# An antibody Fv against a bacterial YwbE family protein

The target, a YwbE family protein: MKNEYRKNIKPGMEVEIVLKKDQATGKLTNGIVKAILTSSLHHSRGIKVKLDDGQVGRVQKILTDEIGNPLED

The starting antibody: VH: EVQLVESGGGLVRPGRSLRLSCTVSGFTISDDGVSWVRQAPGKGLEWISFIGSHKGVVTKEYAASVKGRFTISRDDSKNIAYLQMNSLKTEDTAVYYCTRDEILTDYDTIWSRIEVWGQGTTVTVSS VL: DIQMTQSPSSLSASVGDRVTITCRTSQDIKDDLAWYQQKPGKAPKLLIFDADDLHTGVPSRFSGSGSGTVFTLTISSLQPEDFAAYYCQQYDRFPLTFGQGTRLEIK

Computed backbone of the complex, before any changes:
């Protein structure tokens, strides 16, 4: 899954993340990646990021490529 | 490179005060969190205090063992954190580490993750 | 406050062995768990965060697993430099709390 690999996520991409408080429900939060917090190249629960608004969570879906174009899949 | 250097430790008598300093480099102290963690001789690790900011609001936290006696603070212009330790007890004898913490939030709640440790400074409280 | 209990408190193993250290928590901490290594006379060093995320520069023989209330640190092939104390620590909520530590001795 693309969201499990650090190389696929860059600052500026639009993503859907799961916040810590929403892990039980799976509710997703949209935002723009500001920083990558996962150190490993791969993480089975998704790469952890900090969004521009400061929120932190694991990426569940990548909505754009690294230059901002929407992804079709 | 992130570095933290503790200073100000020493030998003091019970009831006296000490101020520890944590000089940081490689990051801006106002952008991240700082904790103090101590380790008594032959014992495990005990987190004792945290200072950090989120959305311009400074948050301070204390372990129950030091609350009311210890005060954490920082000087953002000097990139130094402080731990003011008043009313010292023999139980406060330990190596004191400062740490760089990543500040985490889900908008409603702040927490932190300790990432980098200093080398420690020794405080001995003895008659 | 969240109590953290490590098992075993100490163990001895040989170079090349696979060792496992367990950390149990009194409340659900999701995956907000870190493992630290501390060698005698040194500051602790972060090994693993978020339960199973290997910190930069840490050898791949170290791994973590678990979520909720039970977590493990595994060393897949023990090396002489792995003689140390190991601590789990939760950061789901303040106050941050550590396990009591596990002393690993190399035979």
């Amino acid at each position: 899954m693309k969201n499990e690999y650090r190389k696929n996520i860059k600052p500026g991409m639009e993503v859907e993340i799961v916040l810590k408080k929403d892990q039980a429900t799976g509710k997703l939060t949209n935002g723009i990646v500001k920083a990558i917090l996962t150190s490993s190249l791969h993480h089975s629960r998704g790469i952890k990021v900090k969004l521009d608004d400061g929120q932190v969570g694991r990426v569940q879906k990548i909505l754009t490529d690294e230059i901002g174009n929407p992804l079709e899949d | 490179e992130v570095q933290l250097v503790e200073s100000g430790g020493g030998l003091v008598r019970p009831g006296r005060s000490l101020r520890l300093s944590c000089t940081v480099s490689g990051f801006t102290i106002s952008d991240d969190g700082v904790s103090w963690v101590r380790q008594a001789p032959g014992k495990g690790l005990e987190w004792i205090s945290f200072i950090g900011s989120h959305k311009g609001v400074v948050t301070k936290e204390y372990a129950a063992s030091v609350k009311g006696r210890f005060t954490i603070s920082r000087d953002d212009s000097k990139n130094i954190a402080y731990l003011q330790m008043n009313s010292l007890k023999t139980e406060d004898t330990a190596v004191y580490y400062c740490t760089r913490d990543e500040i985490l939030t889900d908008y409603d709640t702040i927490w932190s993750r300790i990432e980098v440790w200093g080398q420690g400074t020794t405080v001995t409280v003895s008659s | 406050d969240i109590q953290m209990t490590q098992s075993p408190s100490s163990l001895s193993a040989s170079v090349g062995d696979r060792v496992t250290i367990t950390c149990r928590t009194s409340q659900d901490i999701k995956d907000d768990l870190a493992w630290y290594q501390q060698k005698p006379g040194k500051a602790p060093k972060l090994l693993i965060f978020d339960a199973d995320d290997l910190h930069t520069g840490v050898p791949s023989r170290f791994s973590g697993s678990g979520s909720g209330t039970v977590f493990t640190l595994t060393i897949s092939s023990l090396q002489p430099e792995d003689f140390a104390a190991y601590y789990c620590q939760q950061y789901d909520r303040f106050p941050l709390t550590f396990g009591q530590g596990t002393r690993l001795e190399i035979k």

The site is rich in positive charge. Target Lys20 and Lys21 sit in a helix, Lys48, Lys50 and Arg58 lie in strands along with Val56, and loops supply Ser39, Ser40, His43 and Arg45. At the start, CDR-H3 lies against the strands and helix, while VL reaches the loops and several basic side chains.

Antibody residues always carry VH or VL here, and the others belong to the target. Numbering is sequential along each chain. Each mutant is compared with the parent sequence, meaning the best design so far. All structures and effects on binding are computed predictions, with no laboratory measurement behind them.

## CDR-H3 and the VL loops

What happens if we swap VH Tyr107 to Glu in CDR-H3 and VL Asp53 to Glu in CDR-L2? The pair is predicted to destabilize the complex. In the parent sequence, VH Tyr107 rests against Gln55, while VL Asp53 touches Thr38 and His43 and hydrogen-bonds to Ser39 and Ser40. The mutant cannot be placed reliably on the target, so its contacts are unknown, and neither swap is kept.

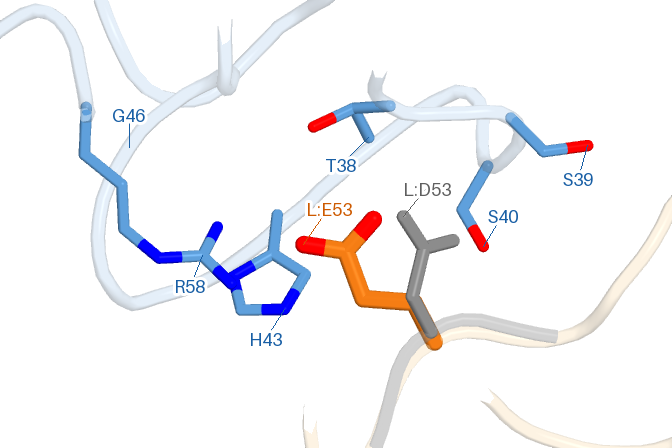
VL Asp53 to Glu, overlaid on the parent pose near Thr38, Ser39, Ser40 and His43, with the old side chain gray, the new one orange and target residues blue. These views use one predicted model apiece and draw its polar contacts as dashes; the text goes by what most predictions agree on, which may be fewer bonds.

Suppose we take VH Tyr107 to Arg, together with VL Asp32 to Glu in CDR-L1? This is predicted to stabilize the complex greatly, and both swaps enter the parent sequence. The arginine still lies against Gln55. VL Glu32 trades a salt bridge with Lys20 for one with Lys48 while staying in touch with Lys20, plausibly because its extra methylene extends its reach. Elsewhere, VH Lys55 meets target Asp53, and VL Thr56 loses a backbone hydrogen bond to Ser39. Neither swap can claim the gain alone.

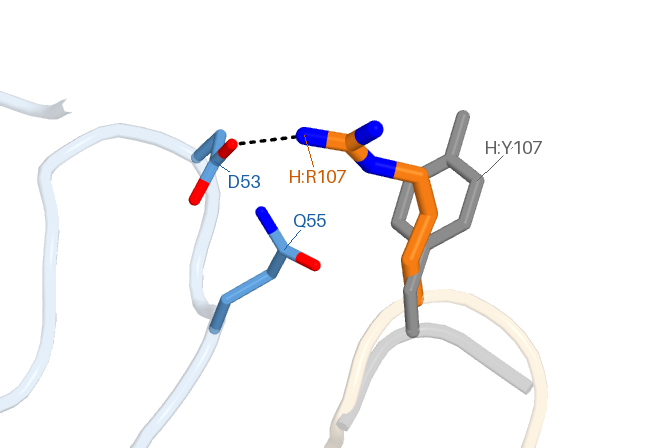
VH Tyr107 to Arg beside target Asp53 and Gln55.

How about VH Ile103 to Lys and VH Trp111 to Phe, both in CDR-H3? A large destabilization is predicted, and they are dropped. The isoleucine bonds to Lys50 through its backbone, and the tryptophan leans on Lys20. The mutant has no trustworthy placement, but added positive charge near Lys50 or a smaller ring beside Lys20 could be responsible.

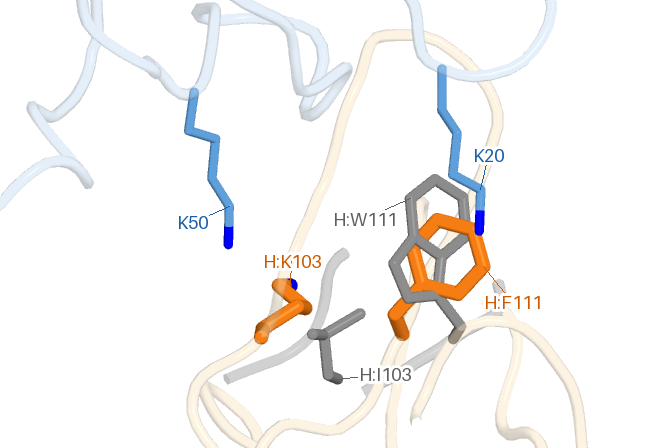
VH Ile103 to Lys and VH Trp111 to Phe, overlaid on the parent pose near Lys20 and Lys50.

## The charged residues of CDR-L1 and CDR-L2

What if we change VL Lys30 to Leu and return VL Glu32 to Asp? The mutant is predicted to destabilize the complex, so the parent sequence stands. Leucine touches Lys20 as the lysine does, and VH Thr105 gains contact with Gln55, but the shorter acid bridges to Lys20 instead of Lys48. That fits a benefit from reaching Lys48, although the leucine may also matter.

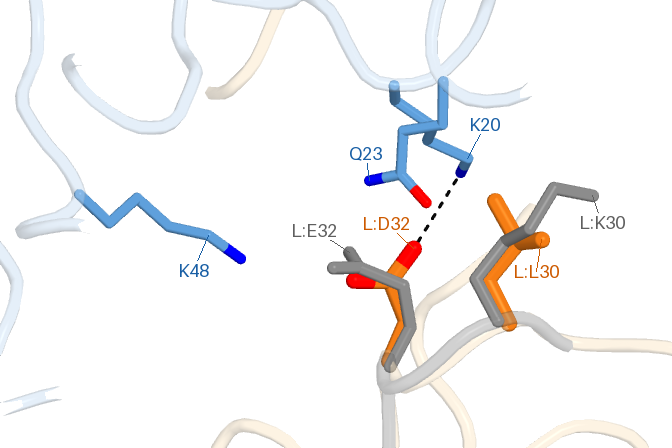
VL Glu32 to Asp and VL Lys30 to Leu near Lys20, Gln23 and Lys48.

What does VL Asp50 to Asn do on its own? It is predicted to destabilize the complex severely and is discarded. This CDR-L2 aspartate forms salt bridges with Lys48 and Arg58, and with asparagine no dependable arrangement emerges. Since the amide is nearly the same size, the missing charge is the likely cause.

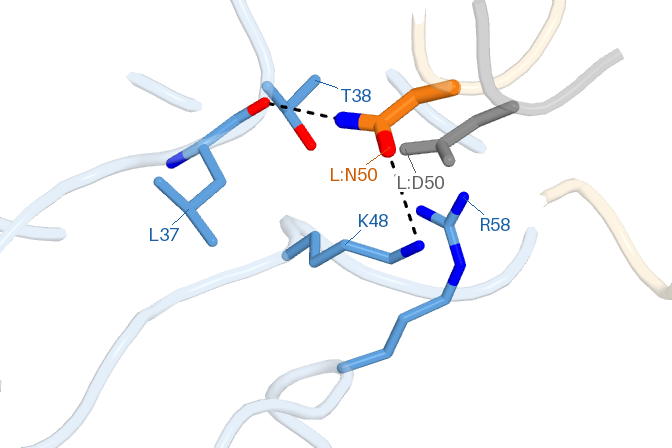
VL Asp50 to Asn beside Lys48 and Arg58.

And the same swap in CDR-L1, VL Asp31 to Asn? Predicted stability again falls sharply, leaving the parent sequence unchanged. The aspartate pairs with Arg58, whereas the mutant's position on the target is uncertain. Arg58 appears to favor a charged partner here too, which a neutral amide cannot supply.

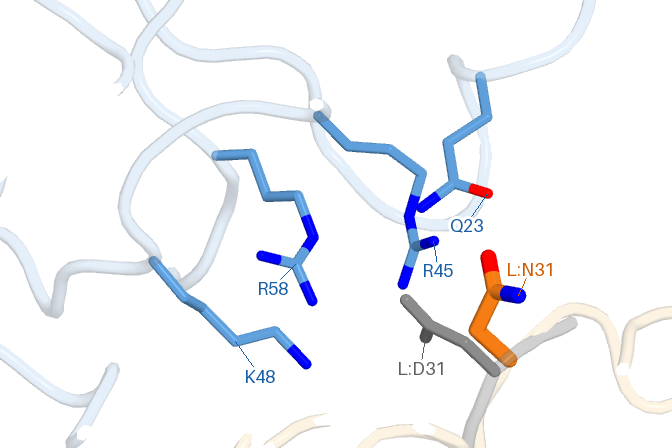
VL Asp31 to Asn near Arg45, Lys48 and Arg58.

What follows from lengthening two acids, VL Asp50 to Glu and VL Asp53 to Glu? Together they are predicted to destabilize the complex strongly, and neither stays. The first aspartate bridges Lys48 and Arg58, and the second hydrogen-bonds to the backbone of Ser39 and Ser40. No new contacts can be trusted. Charge is preserved, so geometry probably matters at one or both positions.

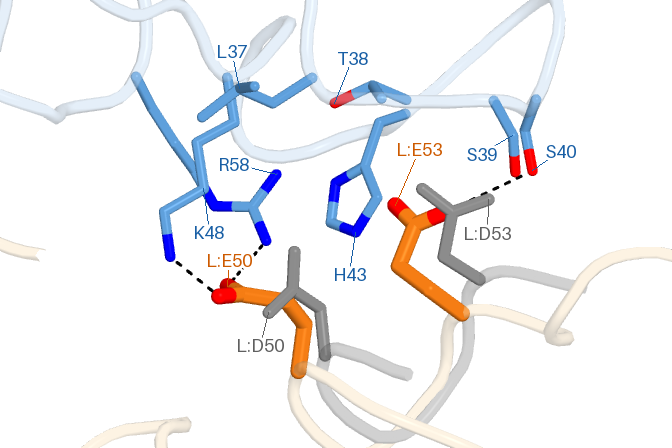
VL Asp50 to Glu and VL Asp53 to Glu near Ser39, Ser40, Lys48 and Arg58.

How does an aromatic ring fare, with VL Asp53 to Trp alone? The prediction is a steep loss of stability, and the swap is set aside. The mutant finds no convincing fit. An indole cannot accept hydrogen bonds as a carboxylate does, and its bulk may crowd the loop at Ser39 and Ser40.

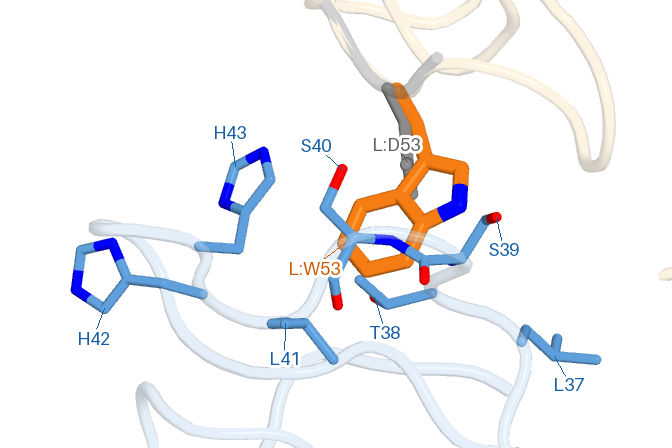
VL Asp53 to Trp, overlaid on the parent pose near Thr38, Ser39, Ser40 and His43.

## Around target Gly54 and Ser39

What would you expect from VH Thr105 to Ala in CDR-H3 with VL Leu54 to Asn in CDR-L2? They are predicted to stabilize the complex, and both are carried forward. The positions keep their backbone hydrogen bonds, to Val56 and Ser39 respectively, though alanine gives up the threonine's contact with Gly54. Nearby, VH Asp106 gains a hydrogen bond and a salt bridge with Lys21, and VH Arg107 reaches Lys21's neighbor in the sequence, Leu19, two residues earlier. Perhaps CDR-H3 settles more closely, but we cannot separate the two swaps.

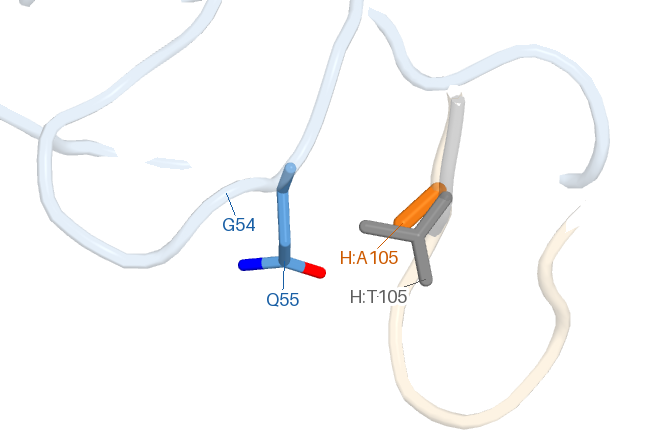
VH Thr105 to Ala beside Gly54 and Gln55.

What about VH His54 to Tyr in CDR-H2? This single swap is predicted to stabilize the complex and joins the parent sequence. Either ring lies against Gly54, and because glycine leaves its backbone exposed, the larger tyrosine may cover it better. VH Asp106 also gains a hydrogen bond to the Lys20 backbone and loses its salt bridge with Lys21, so part of the effect could be indirect.

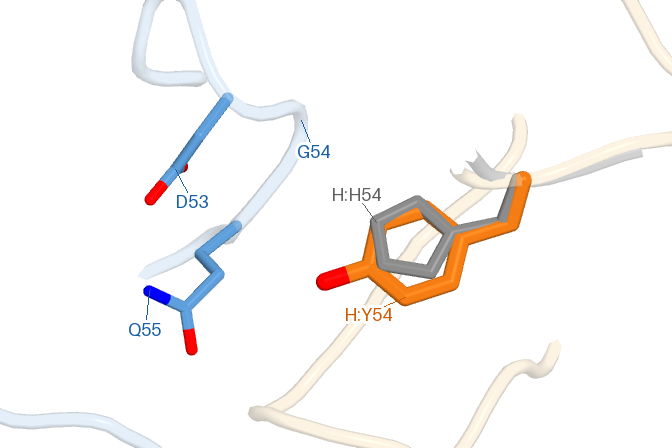
VH His54 to Tyr beside target Asp53, Gly54 and Gln55.

Where do VH Asp31 to Glu in CDR-H1 and VL His55 to Gln in CDR-L2 take us? To a much less stable predicted complex, so both are left behind. Before and after, the first position has no lasting target contact and the second only grazes Ser39, which explains little. Farther away, VH Glu102 loses Leu37 and its salt bridge with Lys50, and VH Asp106 loses a backbone hydrogen bond to Lys21. These losses may outweigh new CDR-L2 contacts with Thr38, His43 and Arg45.

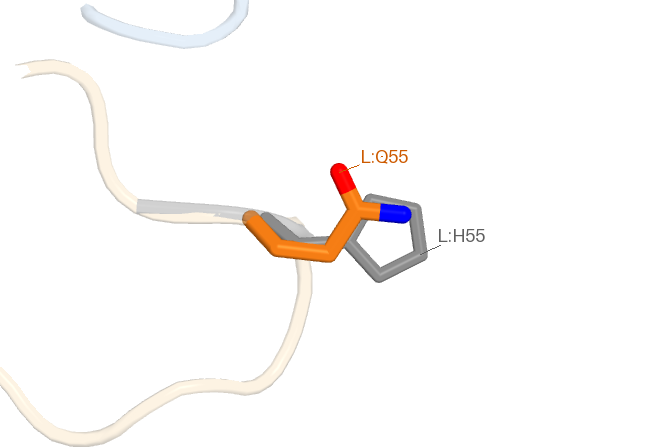
VL His55 to Gln, with no target residue near enough to draw.

## Across the helix, strands and serine loop

What comes of VH Lys55 to Gln in CDR-H2 plus VH Asp106 to Tyr in CDR-H3? They are predicted to destabilize the complex greatly and are not retained. VH Lys55 merely brushes target Asp53, whereas VH Asp106 nestles against Lys20 and Lys21 and bonds to their backbone. Losing that small acceptor is the likelier cause, though the mutant's contacts are unresolved and neither swap is isolated.

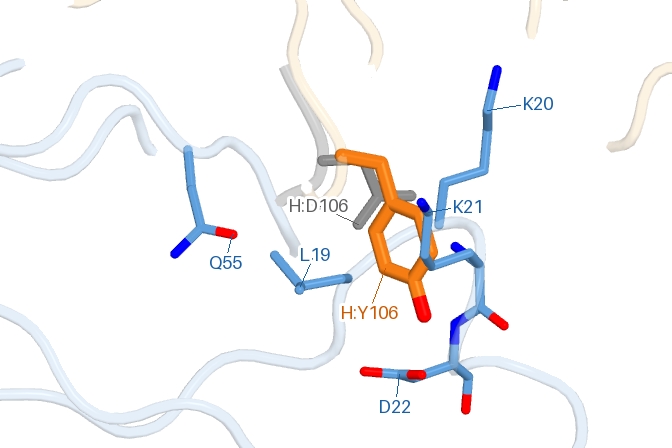
VH Asp106 to Tyr, overlaid on the parent pose near Leu19, Lys20, Lys21 and Asp22.

How do small polar residues do in CDR-L2, with VL Asp53 to Ser and VL His55 to Asn? Modelled stability drops far below that of the parent sequence, which we keep. Serine retains a hydrogen bond to Ser40 but loses those to the backbone of Ser39 and Ser40. The asparagine skims Ser39 much as histidine does, so suspicion falls on the lost bonds.

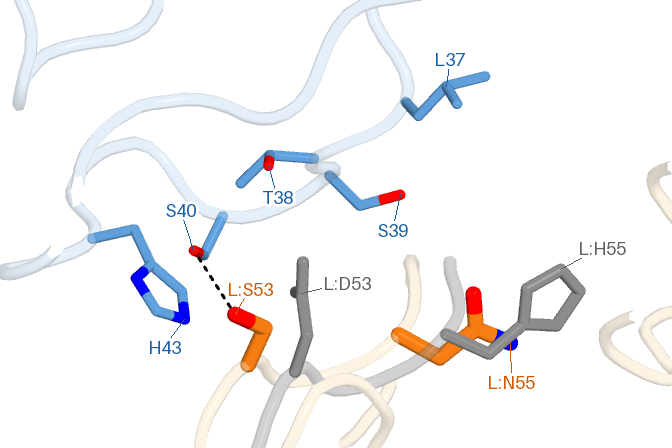
VL Asp53 to Ser and VL His55 to Asn near Thr38, Ser39 and Ser40.

What is the effect of VH Leu104 to Ser in CDR-H3? It is predicted to destabilize the complex heavily, so leucine stays. Leucine sits against Val56, and with serine the antibody cannot be positioned with confidence. A short hydroxyl side chain presumably fails to cover this hydrophobic patch.

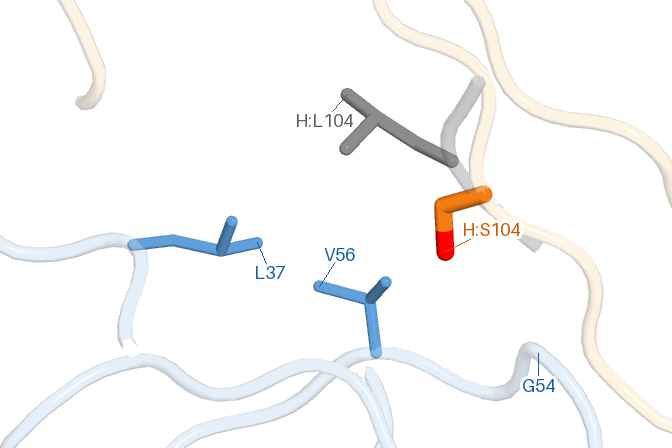
VH Leu104 to Ser near Leu37, Gly54 and Val56.

Suppose we combine VH Ala105 to Pro with VL Asp50 to Leu? Severe destabilization is predicted, and neither is adopted. With no reliable structure for the mutant, we can only infer why. Proline lacks an amide hydrogen and restricts the backbone, which could disrupt pairing with Val56, while leucine cannot form salt bridges with Lys48 and Arg58.

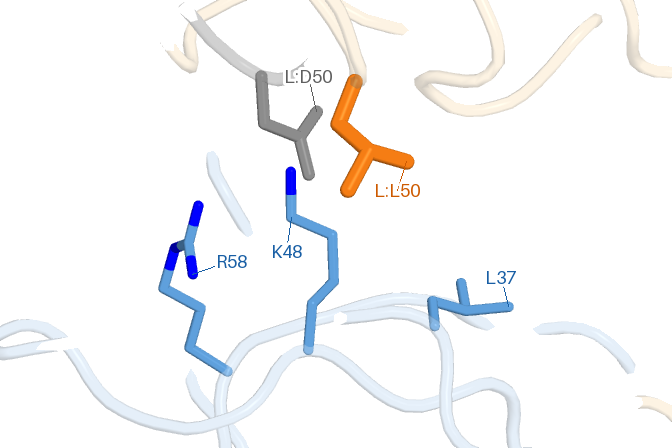
VL Asp50 to Leu near Leu37, Lys48 and Arg58.

What of VH Arg107 to Lys with VL Asp53 to Leu? This mutant is predicted to be far less stable in complex and is dropped. In the parent sequence, the arginine touches Leu19 and Lys21, pairs with Asp22 and bonds through its backbone to Gln55, despite the like charges of Lys21 and Lys27 nearby. The new contacts are uncertain. Lysine keeps the charge without the flat guanidinium, and leucine's side chain offers the serine loop no hydrogen bonds, so either could contribute.

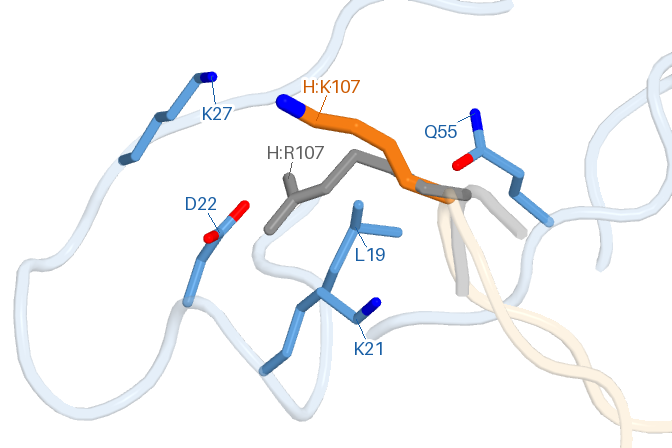
VH Arg107 to Lys, overlaid on the parent pose near Leu19, Lys21, Asp22, Lys27 and Gln55.

And if we enlarge two side chains, VH Tyr54 to Trp and VL Asp53 to Tyr? The pair is predicted to destabilize the complex sharply and is not kept. The original residues meet Gly54 and the serine loop respectively, and the mutant has no clear placement. Every other mutant lacking VL Asp53 also fares worse, so we learn little about the tryptophan itself.

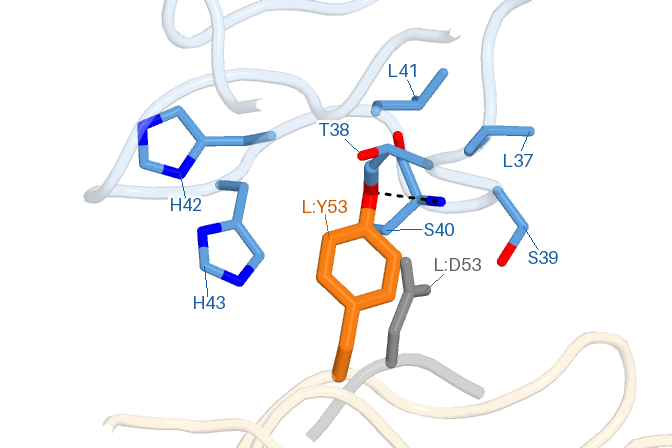
VL Asp53 to Tyr near Thr38, Ser39, Ser40 and His43.

## The whole interface

The best design carries VH His54 to Tyr, VH Thr105 to Ala, VH Tyr107 to Arg, VL Asp32 to Glu and VL Leu54 to Asn. Its interface is modelled with confidence, and its complex is predicted to be far more stable than the starting one.

Its sequence: VH: EVQLVESGGGLVRPGRSLRLSCTVSGFTISDDGVSWVRQAPGKGLEWISFIGSYKGVVTKEYAASVKGRFTISRDDSKNIAYLQMNSLKTEDTAVYYCTRDEILADRDTIWSRIEVWGQGTTVTVSS VL: DIQMTQSPSSLSASVGDRVTITCRTSQDIKDELAWYQQKPGKAPKLLIFDADDNHTGVPSRFSGSGSGTVFTLTISSLQPEDFAAYYCQQYDRFPLTFGQGTRLEIK

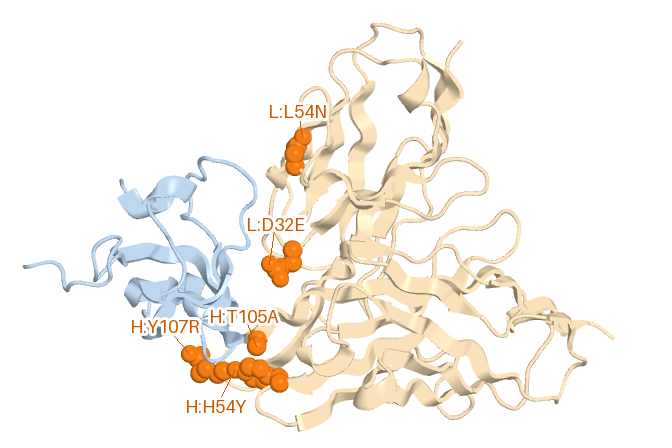
The final complex, with the target pale blue, the antibody pale orange and side chains that differ from the start as orange spheres.

So what does this target want? The predictions favor acids facing its basic residues: VL Asp31 at Arg45 and Arg58, VL Asp50 at Lys48 and Arg58 and, on the evidence of paired swaps, the longer VL Glu32 between Lys20 and Lys48. At the backbone of Ser39 and Ser40, they favor the short carboxylate of VL Asp53.

They also favor hydrophobic VH Leu104 on Val56 and aromatic VH Tyr54 over Gly54. Less directly, they support VH Glu102 at Lys50, the VH Ala105 backbone paired with Val56, and VH Asp106 and VH Arg107 against the helix. They argue against neutralizing VL Asp31 or VL Asp50, replacing VL Asp53, or making VH Leu104 small and polar, and they suggest caution even with mild swaps at the rim.